Reading side chains at a nanobody interface with a DUF721 protein

The target is a DUF721 domain-containing protein from Bacteroidota: MTNKYISPTSRQPGTTTVKEAFDKLLQVYKLRGRFNETYLEAFWGRMMGQTIASRTTRLYVRDSVLYIELSSAPLRNELVNAKQKVIQLVNKEIGSEVITDVIFI

The starting binder is a nanobody: QLQLVESGGGLVQPGGSLRLSCEASGFTFELSIMYWYRQAPGKQRELVAFISAILISDYADSVKGRFTISRDNAKNTVYLQMNSLRPEDTAIYYCVTPDYEGGDLIRYWGKGTPVTVSS

Backbone model:
């Protein structure tokens, strides 16, 4: 475990980093509906933690809707009440309002 | 540049209370889960509590009903309110957050704040 982390969108003075340019390209693909499930899984784990991520069997986007498949009915019921917050946080991470709804299965 | 700075630890009598704070910087705090861990002398680190980015929280059984985790996203700070403290709560308390670096999950740890519960 290390004590260092650099923000995914960090900037250095006077230059655009390779990472920053890559993030912008990824954002364009997300807007075109080509969403990377691996990226979603990493973000979901960072946002919700390993305990919830381990009960998440699949994440995917279809027609601007984020589908979250869960192996725990009690967890699914709890997350339904947080639906609007999940939408807000996912769109904030993406940098645009790409997701219009979240469905827990 | 990611930093987690814990404060609020100290010496307190059994039955007393302390409020720990962890001020975070160098990452998007409001999008990240925050944990409190503790390590007593001679013991393994143990999870005490967590609070997710969507404010879902949970606690180790040993502290349920006595400890409350909360966060203030405007201040990039997570708190642990510890009530009804017992000698077995004596430990160094750590603020922790996970993130990904090169596809691997990395846990980032603060320096810790010591808590001693004794008469």
């Amino acid at each position: 475990m290390t004590n260092k982390y650099i923000s995914p969108t960090s900037r250095q003075p006077g230059t655009t980093t390779v990472k920053e340019a890559f993030d912008k390209l990824l954002q364009v693909y997300k807007l075109r509906g080509r969403f990377n499930e691996t990226y979603l899984e990493a973000f979901w784990g960072r946002m919700m933690g390993q305990t919830i991520a381990s009960r998440t069997t699949r994440l995917y986007v279809r027609d601007s809707v984020l589908y979250i498949e869960l192996s725990s009915a009690p967890l699914r019921n709890e997350l339904v009440n947080a639906k609007q917050k999940v939408i807000q946080l996912v769109n904030k991470e993406i940098g645009s309002e790409v997701i219009t709804d979240v469905i827990f299965i | 540049q990611l930093q987690l700075v814990e404060s609020g630890g100290g010496l307190v009598q059994p039955g007393g209370s302390l409020r720990l704070s962890c001020e975070a910087s160098g990452f998007t705090f409001e999008l990240s889960i925050m944990y409190w861990y503790r390590q007593a002398p001679g013991k393994q680190r143990e999870l005490v509590a967590f609070i997710s980015a969507i404010l879902i929280s949970d606690y180790a059984d040993s502290v349920k009903g006595r400890f409350t985790i909360s966060r203030d996203n405007a201040k990039n700070t997570v708190y642990l309110q510890m009530n009804s403290l017992r000698p077995e709560d004596t430990a160094i308390y750590y603020c922790v957050t996970p993130d990904y670096e090169g596809g691997d999950l990395i846990r980032y740890w603060g320096k810790g704040t010591p808590v001693t519960v004794s008469s």

The site is mostly helical. The binder's CDR1 and CDR2 loops form backbone hydrogen bonds with target Arg46 and Met47 and reach a second stretch of the target, from Glu78 to Glu93, while CDR3 meets target Ala42, Arg46 and Gln50. Numbering runs sequentially along each chain and follows no antibody scheme.

Every structure and outcome here comes from comparing computed models, and nothing is measured. Each step makes one or two swaps in the reference, the best binder so far.

1. Binder Ile33 lies against target Met48 and Gly49, and Ala53 against target Met47; these two also supply the backbone hydrogen bonds. Should we expect Ile33Tyr with Ala53Trp to keep, gain or lose binding? It is predicted to lose a great deal, so the start remains the reference. The variant has no reliable placement on the target. Aromatic rings may be too bulky where the backbones come so close, though we cannot blame either swap alone.

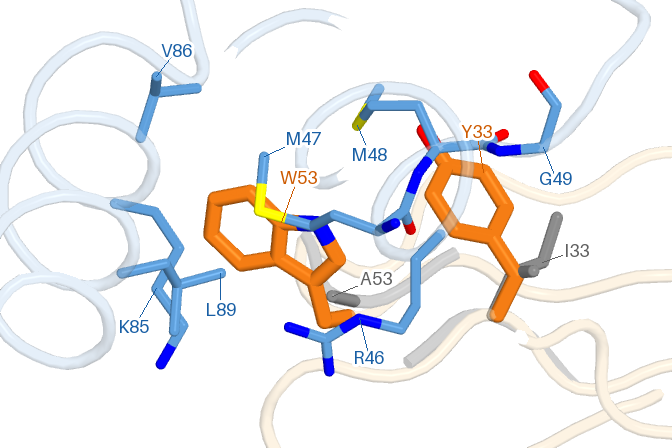
Ile33Tyr and Ala53Trp are laid onto the earlier pose near target Arg46 to Gly49, with old side chains gray, new ones orange and target residues blue. Only one of the repeated predictions is pictured each time, with dashes for its possible hydrogen bonds; the text follows the consensus of the predictions, so the two can differ.

2. Binder Tyr100 touches target Ala42, while Asp104 has no lasting partner. How do Tyr100Ile and Asp104Lys change binding? They boost predicted binding greatly, and both enter the reference. The pose shifts: Ile100 nestles among target Tyr39, Ala42, Phe43 and Arg46, binder Pro98 reaches target Arg46, and binder Leu105 meets target Gly45 and Arg46. Lys104 finds no steady partner. Better nonpolar packing is a plausible cause, but the credit belongs to the pair.

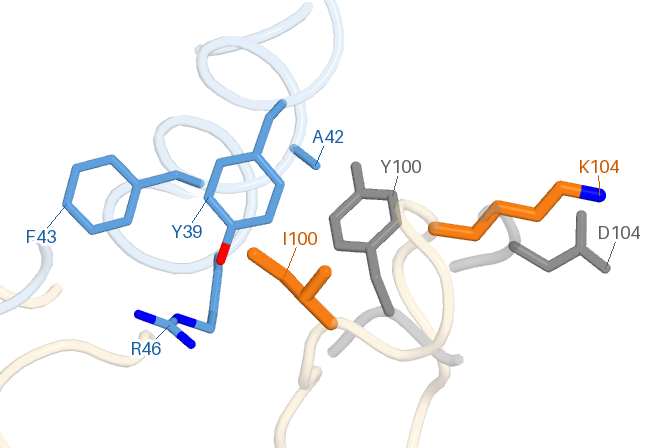
Tyr100Ile and Asp104Lys are shown with target Tyr39, Ala42, Phe43 and Arg46.

3. Binder Ser52 and Ile54 both rest on target Met48, and Ile54 also on target Lys85. Do Ser52Trp and Ile54Glu make the nanobody bind better? No, modelled binding is far worse, and both are dropped. No dependable pose emerges. We can suspect crowding by the tryptophan, the cost of putting a charge against methionine, or both.

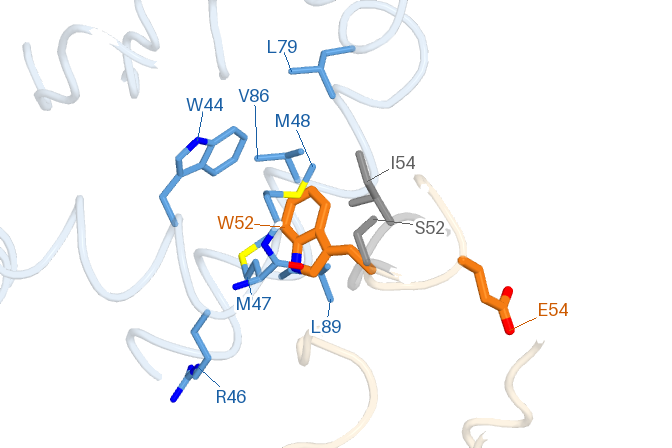
Ser52Trp and Ile54Glu are laid onto the earlier pose near target Met47, Met48 and Val86.

4. Binder Leu31 contacts target Leu89, Lys92 and Glu93, while Ile56 grazes target Met48, Ile52, Glu78 and Leu79. Suppose we make Leu31Trp and Ile56Leu: is that an upgrade? No, it is a large predicted downgrade, and the reference stands. Trp31 keeps the old partners and adds target Phe43, while Leu56 leans only on target Glu78. These contacts do not explain so large a loss.

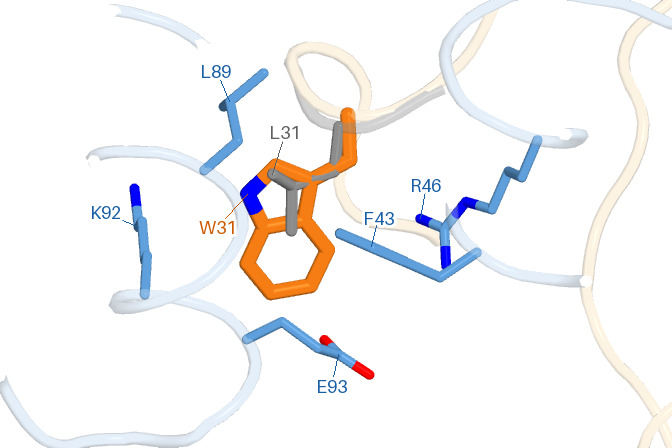
Leu31Trp is shown with target Phe43, Leu89, Lys92 and Glu93.

5. Binder Ile54 sits on target Met48 and Lys85, and Pro98 on target Arg46. Is a variant with Ile54Val and Pro98Arg expected to keep, gain or lose binding? It is expected to lose binding, and is set aside. Val54 adds target Ala82, but Arg98 only brushes target Arg46 and Gln50, and binder Leu31 lets go of target Lys92. A positive charge beside the target's arginine may be unwelcome.

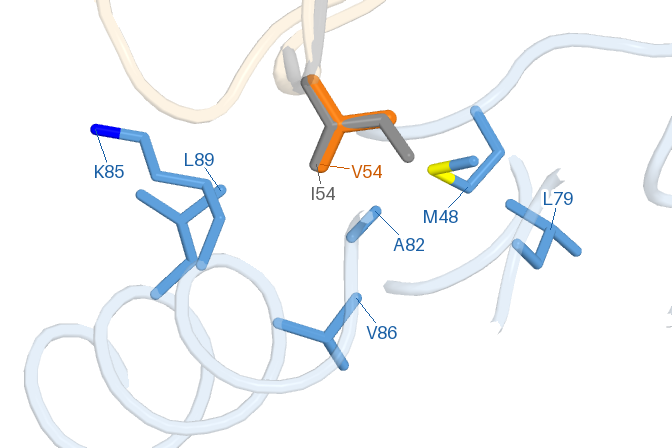
Ile54Val is shown with target Met48, Ala82, Lys85 and Val86.

6. Binder Ser52 touches target Met48, and Ala53 holds target Met47 by packing and a backbone hydrogen bond. What do Ser52Met and Ala53Trp do to binding? They erode predicted binding severely, and neither is kept. With no trustworthy pose to inspect, we can only infer that this part of CDR2 lies too close to the target for long side chains.

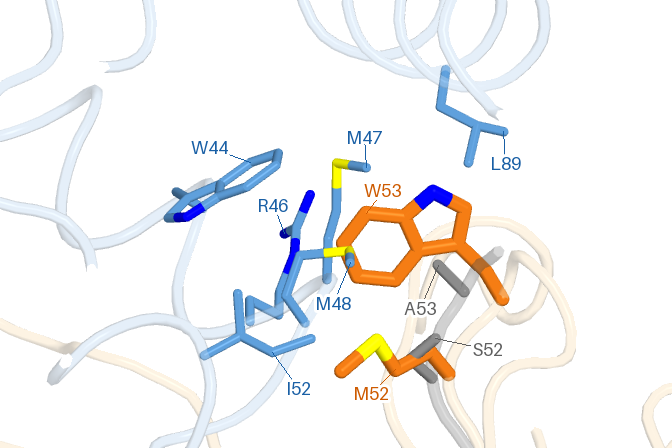
Ser52Met and Ala53Trp are laid onto the earlier pose near target Met47, Met48 and Leu89.

7. Binder Ile33 covers target Met48 and Gly49 and bonds to the backbone of target Arg46. Does Ile33Ala improve binding? No, computed binding stays about the same, so the reference keeps isoleucine. Ala33 preserves the hydrogen bond but gives up the packing. Meanwhile binder Tyr35 meets target Gly49 and bonds to the backbone of target Gln50, and binder Phe50 reaches target Thr51. The gains seem to offset the loss.

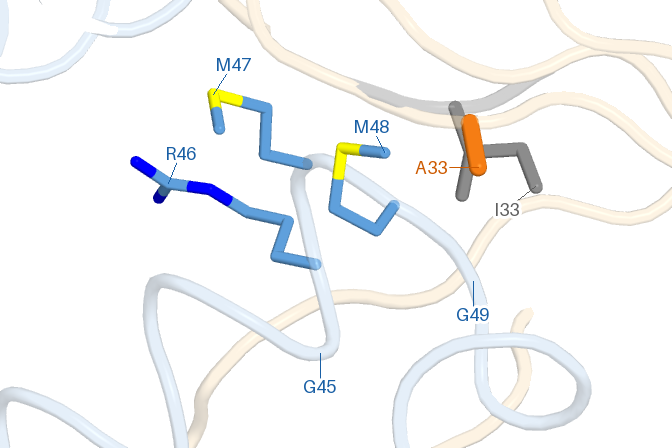
Ile33Ala is shown with target Arg46, Met48 and Gly49.

8. Return to binder Ile54, on target Met48 and Lys85, and Pro98, on target Arg46. Would Ile54Val with Pro98Asp be an upgrade? Yes, a predicted upgrade, and it becomes the reference. Val54 adds target Ala82, and Asp98 lightly touches target Arg46. Binder Phe50, Ile56 and Leu105 gain packing on target Thr51, Leu79 and Ala42, respectively. This variant differs from that of step 5 only at position 98, so aspartate outdoes arginine there, probably because its charge complements the target's arginine. The valine's own share is unknown.

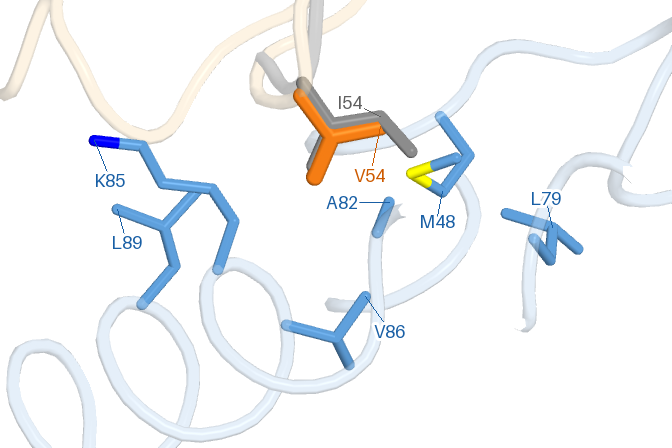
Ile54Val is shown among target Met48, Leu79, Ala82 and Lys85.

9. Binder Ser52 lies on target Met48, and Asp99 forms a salt bridge with target Arg46. Will Ser52Phe with Asp99Glu keep, gain or lose binding? The prediction is a heavy loss, and the reference holds. The pose is too uncertain to show contacts. Glutamate preserves the charge, and every variant with a bulky residue 52 has fared badly, so suspicion falls on phenylalanine, although none of those swaps comes alone.

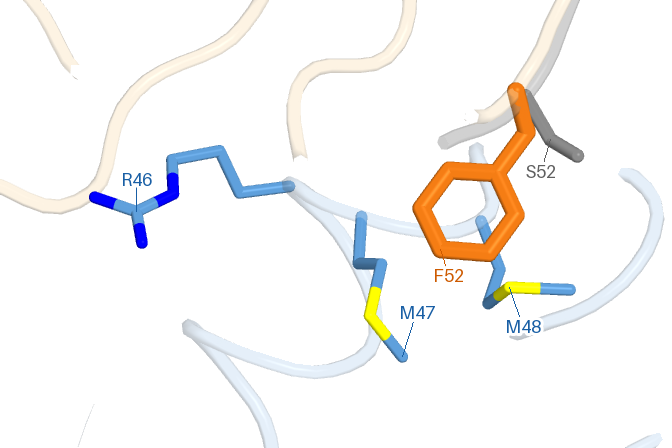
Ser52Phe is laid onto the earlier pose beside target Arg46, Met47 and Met48.

10. Binder Ile33 still covers target Met48 and Gly49 and bonds to target Arg46. How does Ile33Ala change binding now that the binder carries Val54 and Asp98? It boosts modelled binding and joins the reference. Ala33 retains just the backbone bond, while binder Tyr35 settles on target Gly49 and binder Phe50 on target Ile52. The smaller residue may let these rings approach. Since the same swap is neutral in step 7, its value appears to depend on the rest of the interface.

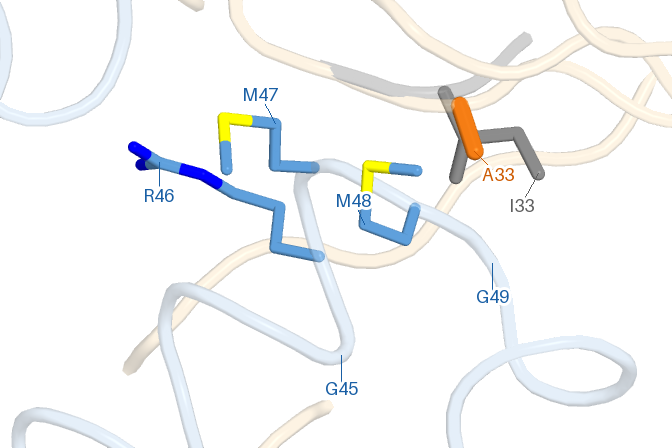
Ile33Ala is shown beside the target stretch from Gly45 to Gly49.

11. Binder Ser32 skims target Arg46 and Met47, and Val54 fits among target Met48, Ala82, Lys85 and Val86. Do Ser32Thr and Val54Ile make it bind better? No, predicted binding hardly moves, and the reference is unchanged. Thr32 rests more fully on target Arg46, while Ile54 keeps the valine's partners except Ala82. This patch seems to accept either branched side chain.

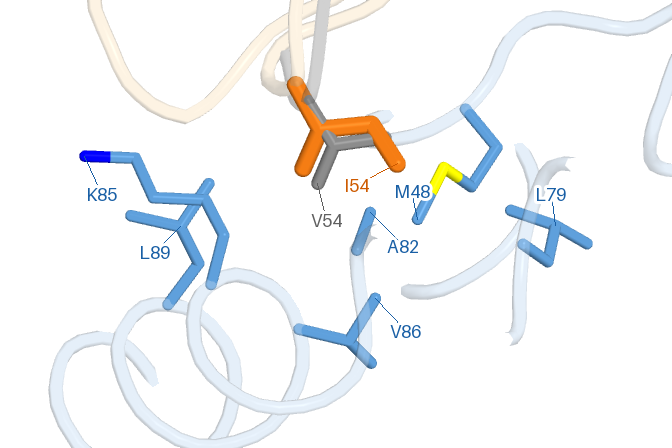
Val54Ile is shown with target Met48, Ala82, Lys85 and Val86.

12. Binder Ile56 lies against target Ile52, Glu78 and Leu79, and Ser32 just reaches target Arg46 and Met47. Suppose we make Ser32Ile and Ile56Arg: is that an upgrade? No, a computed downgrade, and both are left behind. Ile32 contacts target Arg46. Arg56 forms a salt bridge with target Glu78 but abandons the two nonpolar partners, and binder Phe50 also loses target Ile52. The new charge pair may not repay the lost hydrophobic packing, though Ile32 could share the blame.

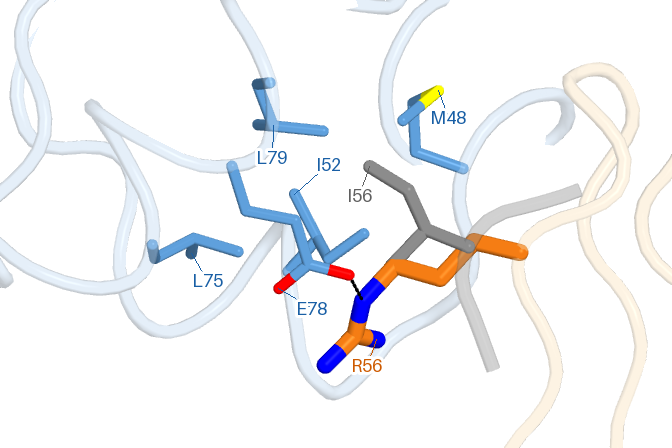
Ile56Arg is shown with target Ile52, Glu78 and Leu79.

13. Binder Ser52 touches target Met48, and Ile100 touches target Ala42, Phe43 and Arg46. Should Ser52Gly with Ile100Leu keep, gain or lose binding? It is predicted to lose binding, so neither is carried forward. Gly52 makes only glancing contact with target Met47 and Met48, and Leu100 trades target Arg46 for Tyr39. Glycine may loosen the loop, or leucine's branching may fit less well; we cannot separate the two.

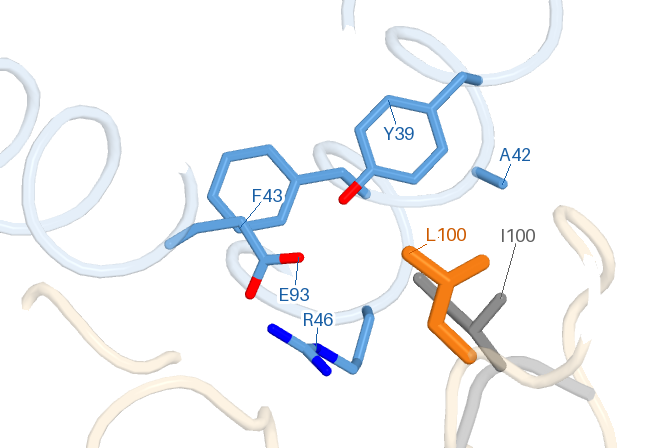
Ile100Leu is shown with target Tyr39, Ala42, Phe43 and Arg46.

14. Binder Glu101 and Lys104 have no consistent contact with the target. What do Glu101Arg and Lys104Arg do to binding? They leave predicted binding much as it is, and the reference stays. Neither arginine finds a regular partner, which is probably why even a charge reversal matters so little.

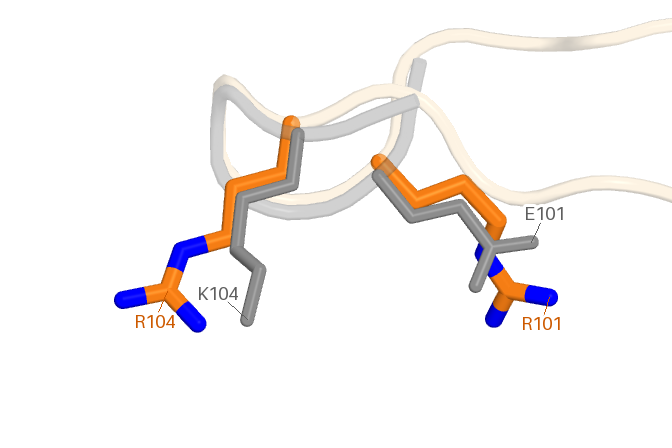
Glu101Arg and Lys104Arg are shown with no target residue close enough to draw.

15. Binder Leu105 lies across target Ala42, Gly45 and Arg46. Does Leu105Thr make the nanobody bind better? No, modelled binding is about the same, and leucine remains. Thr105 merely grazes target Ala42. Losing that packing costs little, which suggests that a visible contact need not be an important one.

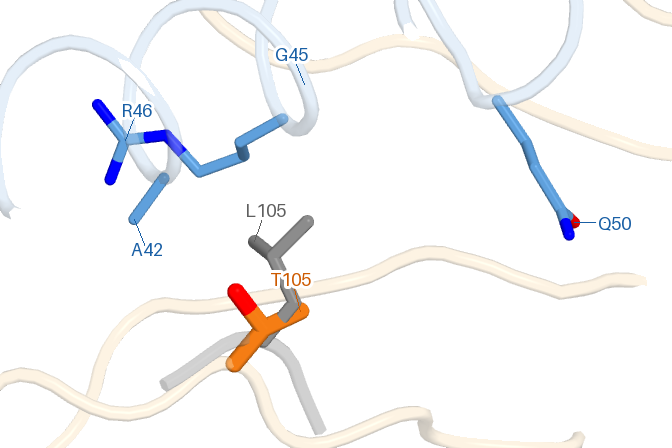
Leu105Thr is shown with target Ala42, Gly45 and Arg46.

16. Binder Ala53 sits against target Met47, their backbones hydrogen bonded. Would Ala53Tyr on its own be an upgrade? No, it is a steep predicted downgrade, and alanine stays. Tyr53 keeps both interactions and adds target Leu89, so the contacts alone do not account for the result. Strain from fitting a ring into a tight space would agree with both tryptophan variants at this position.

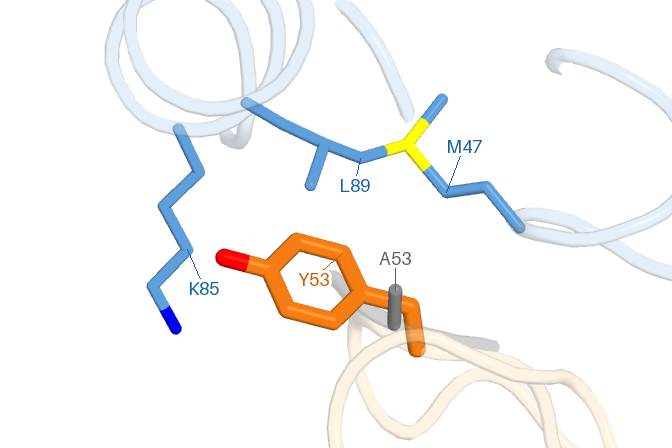
Ala53Tyr is shown with target Met47, Lys85 and Leu89.

17. Binder Glu30 leans on target Lys92 and forms a salt bridge with it, while Ile106 has no steady partner. Do we expect Glu30Asp with Ile106Val to keep, gain or lose binding? It is expected to keep it, and the reference stands. Asp30 retains the salt bridge without the packing, and Val106 also lacks a partner. The shorter acid appears sufficient.

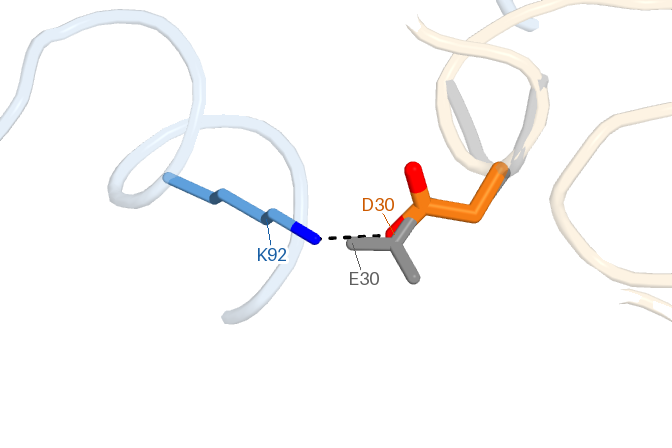
Glu30Asp is shown with target Lys92.

18. Binder Val54 contacts target Met48, Ala82, Lys85 and Val86, and Asp99 pairs with target Arg46. How do Val54Ile and Asp99Gly change binding? They leave computed binding roughly as it is, and neither is adopted. Ile54 loses target Ala82, and Gly99 scarcely reaches target Arg46. The salt bridge seems dispensable here, perhaps because binder Asp98 still offers a negative charge nearby.

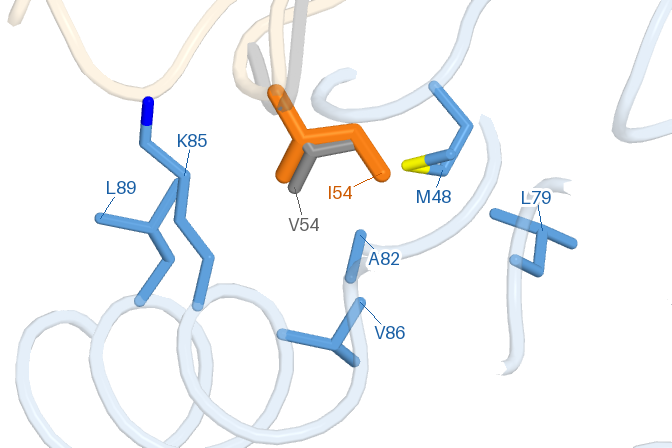
Val54Ile is shown among target Met48, Ala82, Lys85 and Val86.

The best design overall is the reference from step 10, which is predicted to bind far better than the start and has a confidently modelled interface. It carries Ile33Ala, Ile54Val, Pro98Asp, Tyr100Ile and Asp104Lys.

Its sequence is: QLQLVESGGGLVQPGGSLRLSCEASGFTFELSAMYWYRQAPGKQRELVAFISAVLISDYADSVKGRFTISRDNAKNTVYLQMNSLRPEDTAIYYCVTDDIEGGKLIRYWGKGTPVTVSS

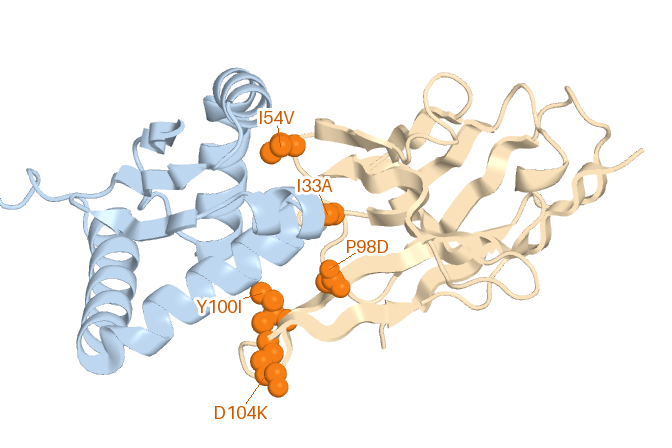
The whole final complex is shown with the target pale blue, the binder pale orange and the side chains that differ from the start as orange spheres.

So what does this target want from a binder? The predictions favor a close backbone approach, with binder positions 33 and 53 hydrogen bonded to target Arg46 and Met47. Small side chains suit this core: alanine at 53, serine at 52 and, in the final setting, alanine at 33, with binder Tyr35 and Phe50 covering target Gly49 to Ile52.

Around the core they favor branched nonpolar residues: leucine at 31 against target Leu89, valine or isoleucine at 54 against target Met48 and Val86, isoleucine at 56 against target Ile52 and Leu79, and isoleucine at 100 against target Ala42 and Phe43. Near target Arg46, they prefer aspartate to arginine at 98. Binder positions 30, 99, 101, 105 and 106 tolerate some change, as does 104 between lysine and arginine.

The clearest thing to avoid is an aromatic ring at 53. On the less certain evidence of paired swaps, the predictions also disfavor bulk or glycine at 52, large rings at 31 or 33, and charges in place of the nonpolar side chains at 54 and 56.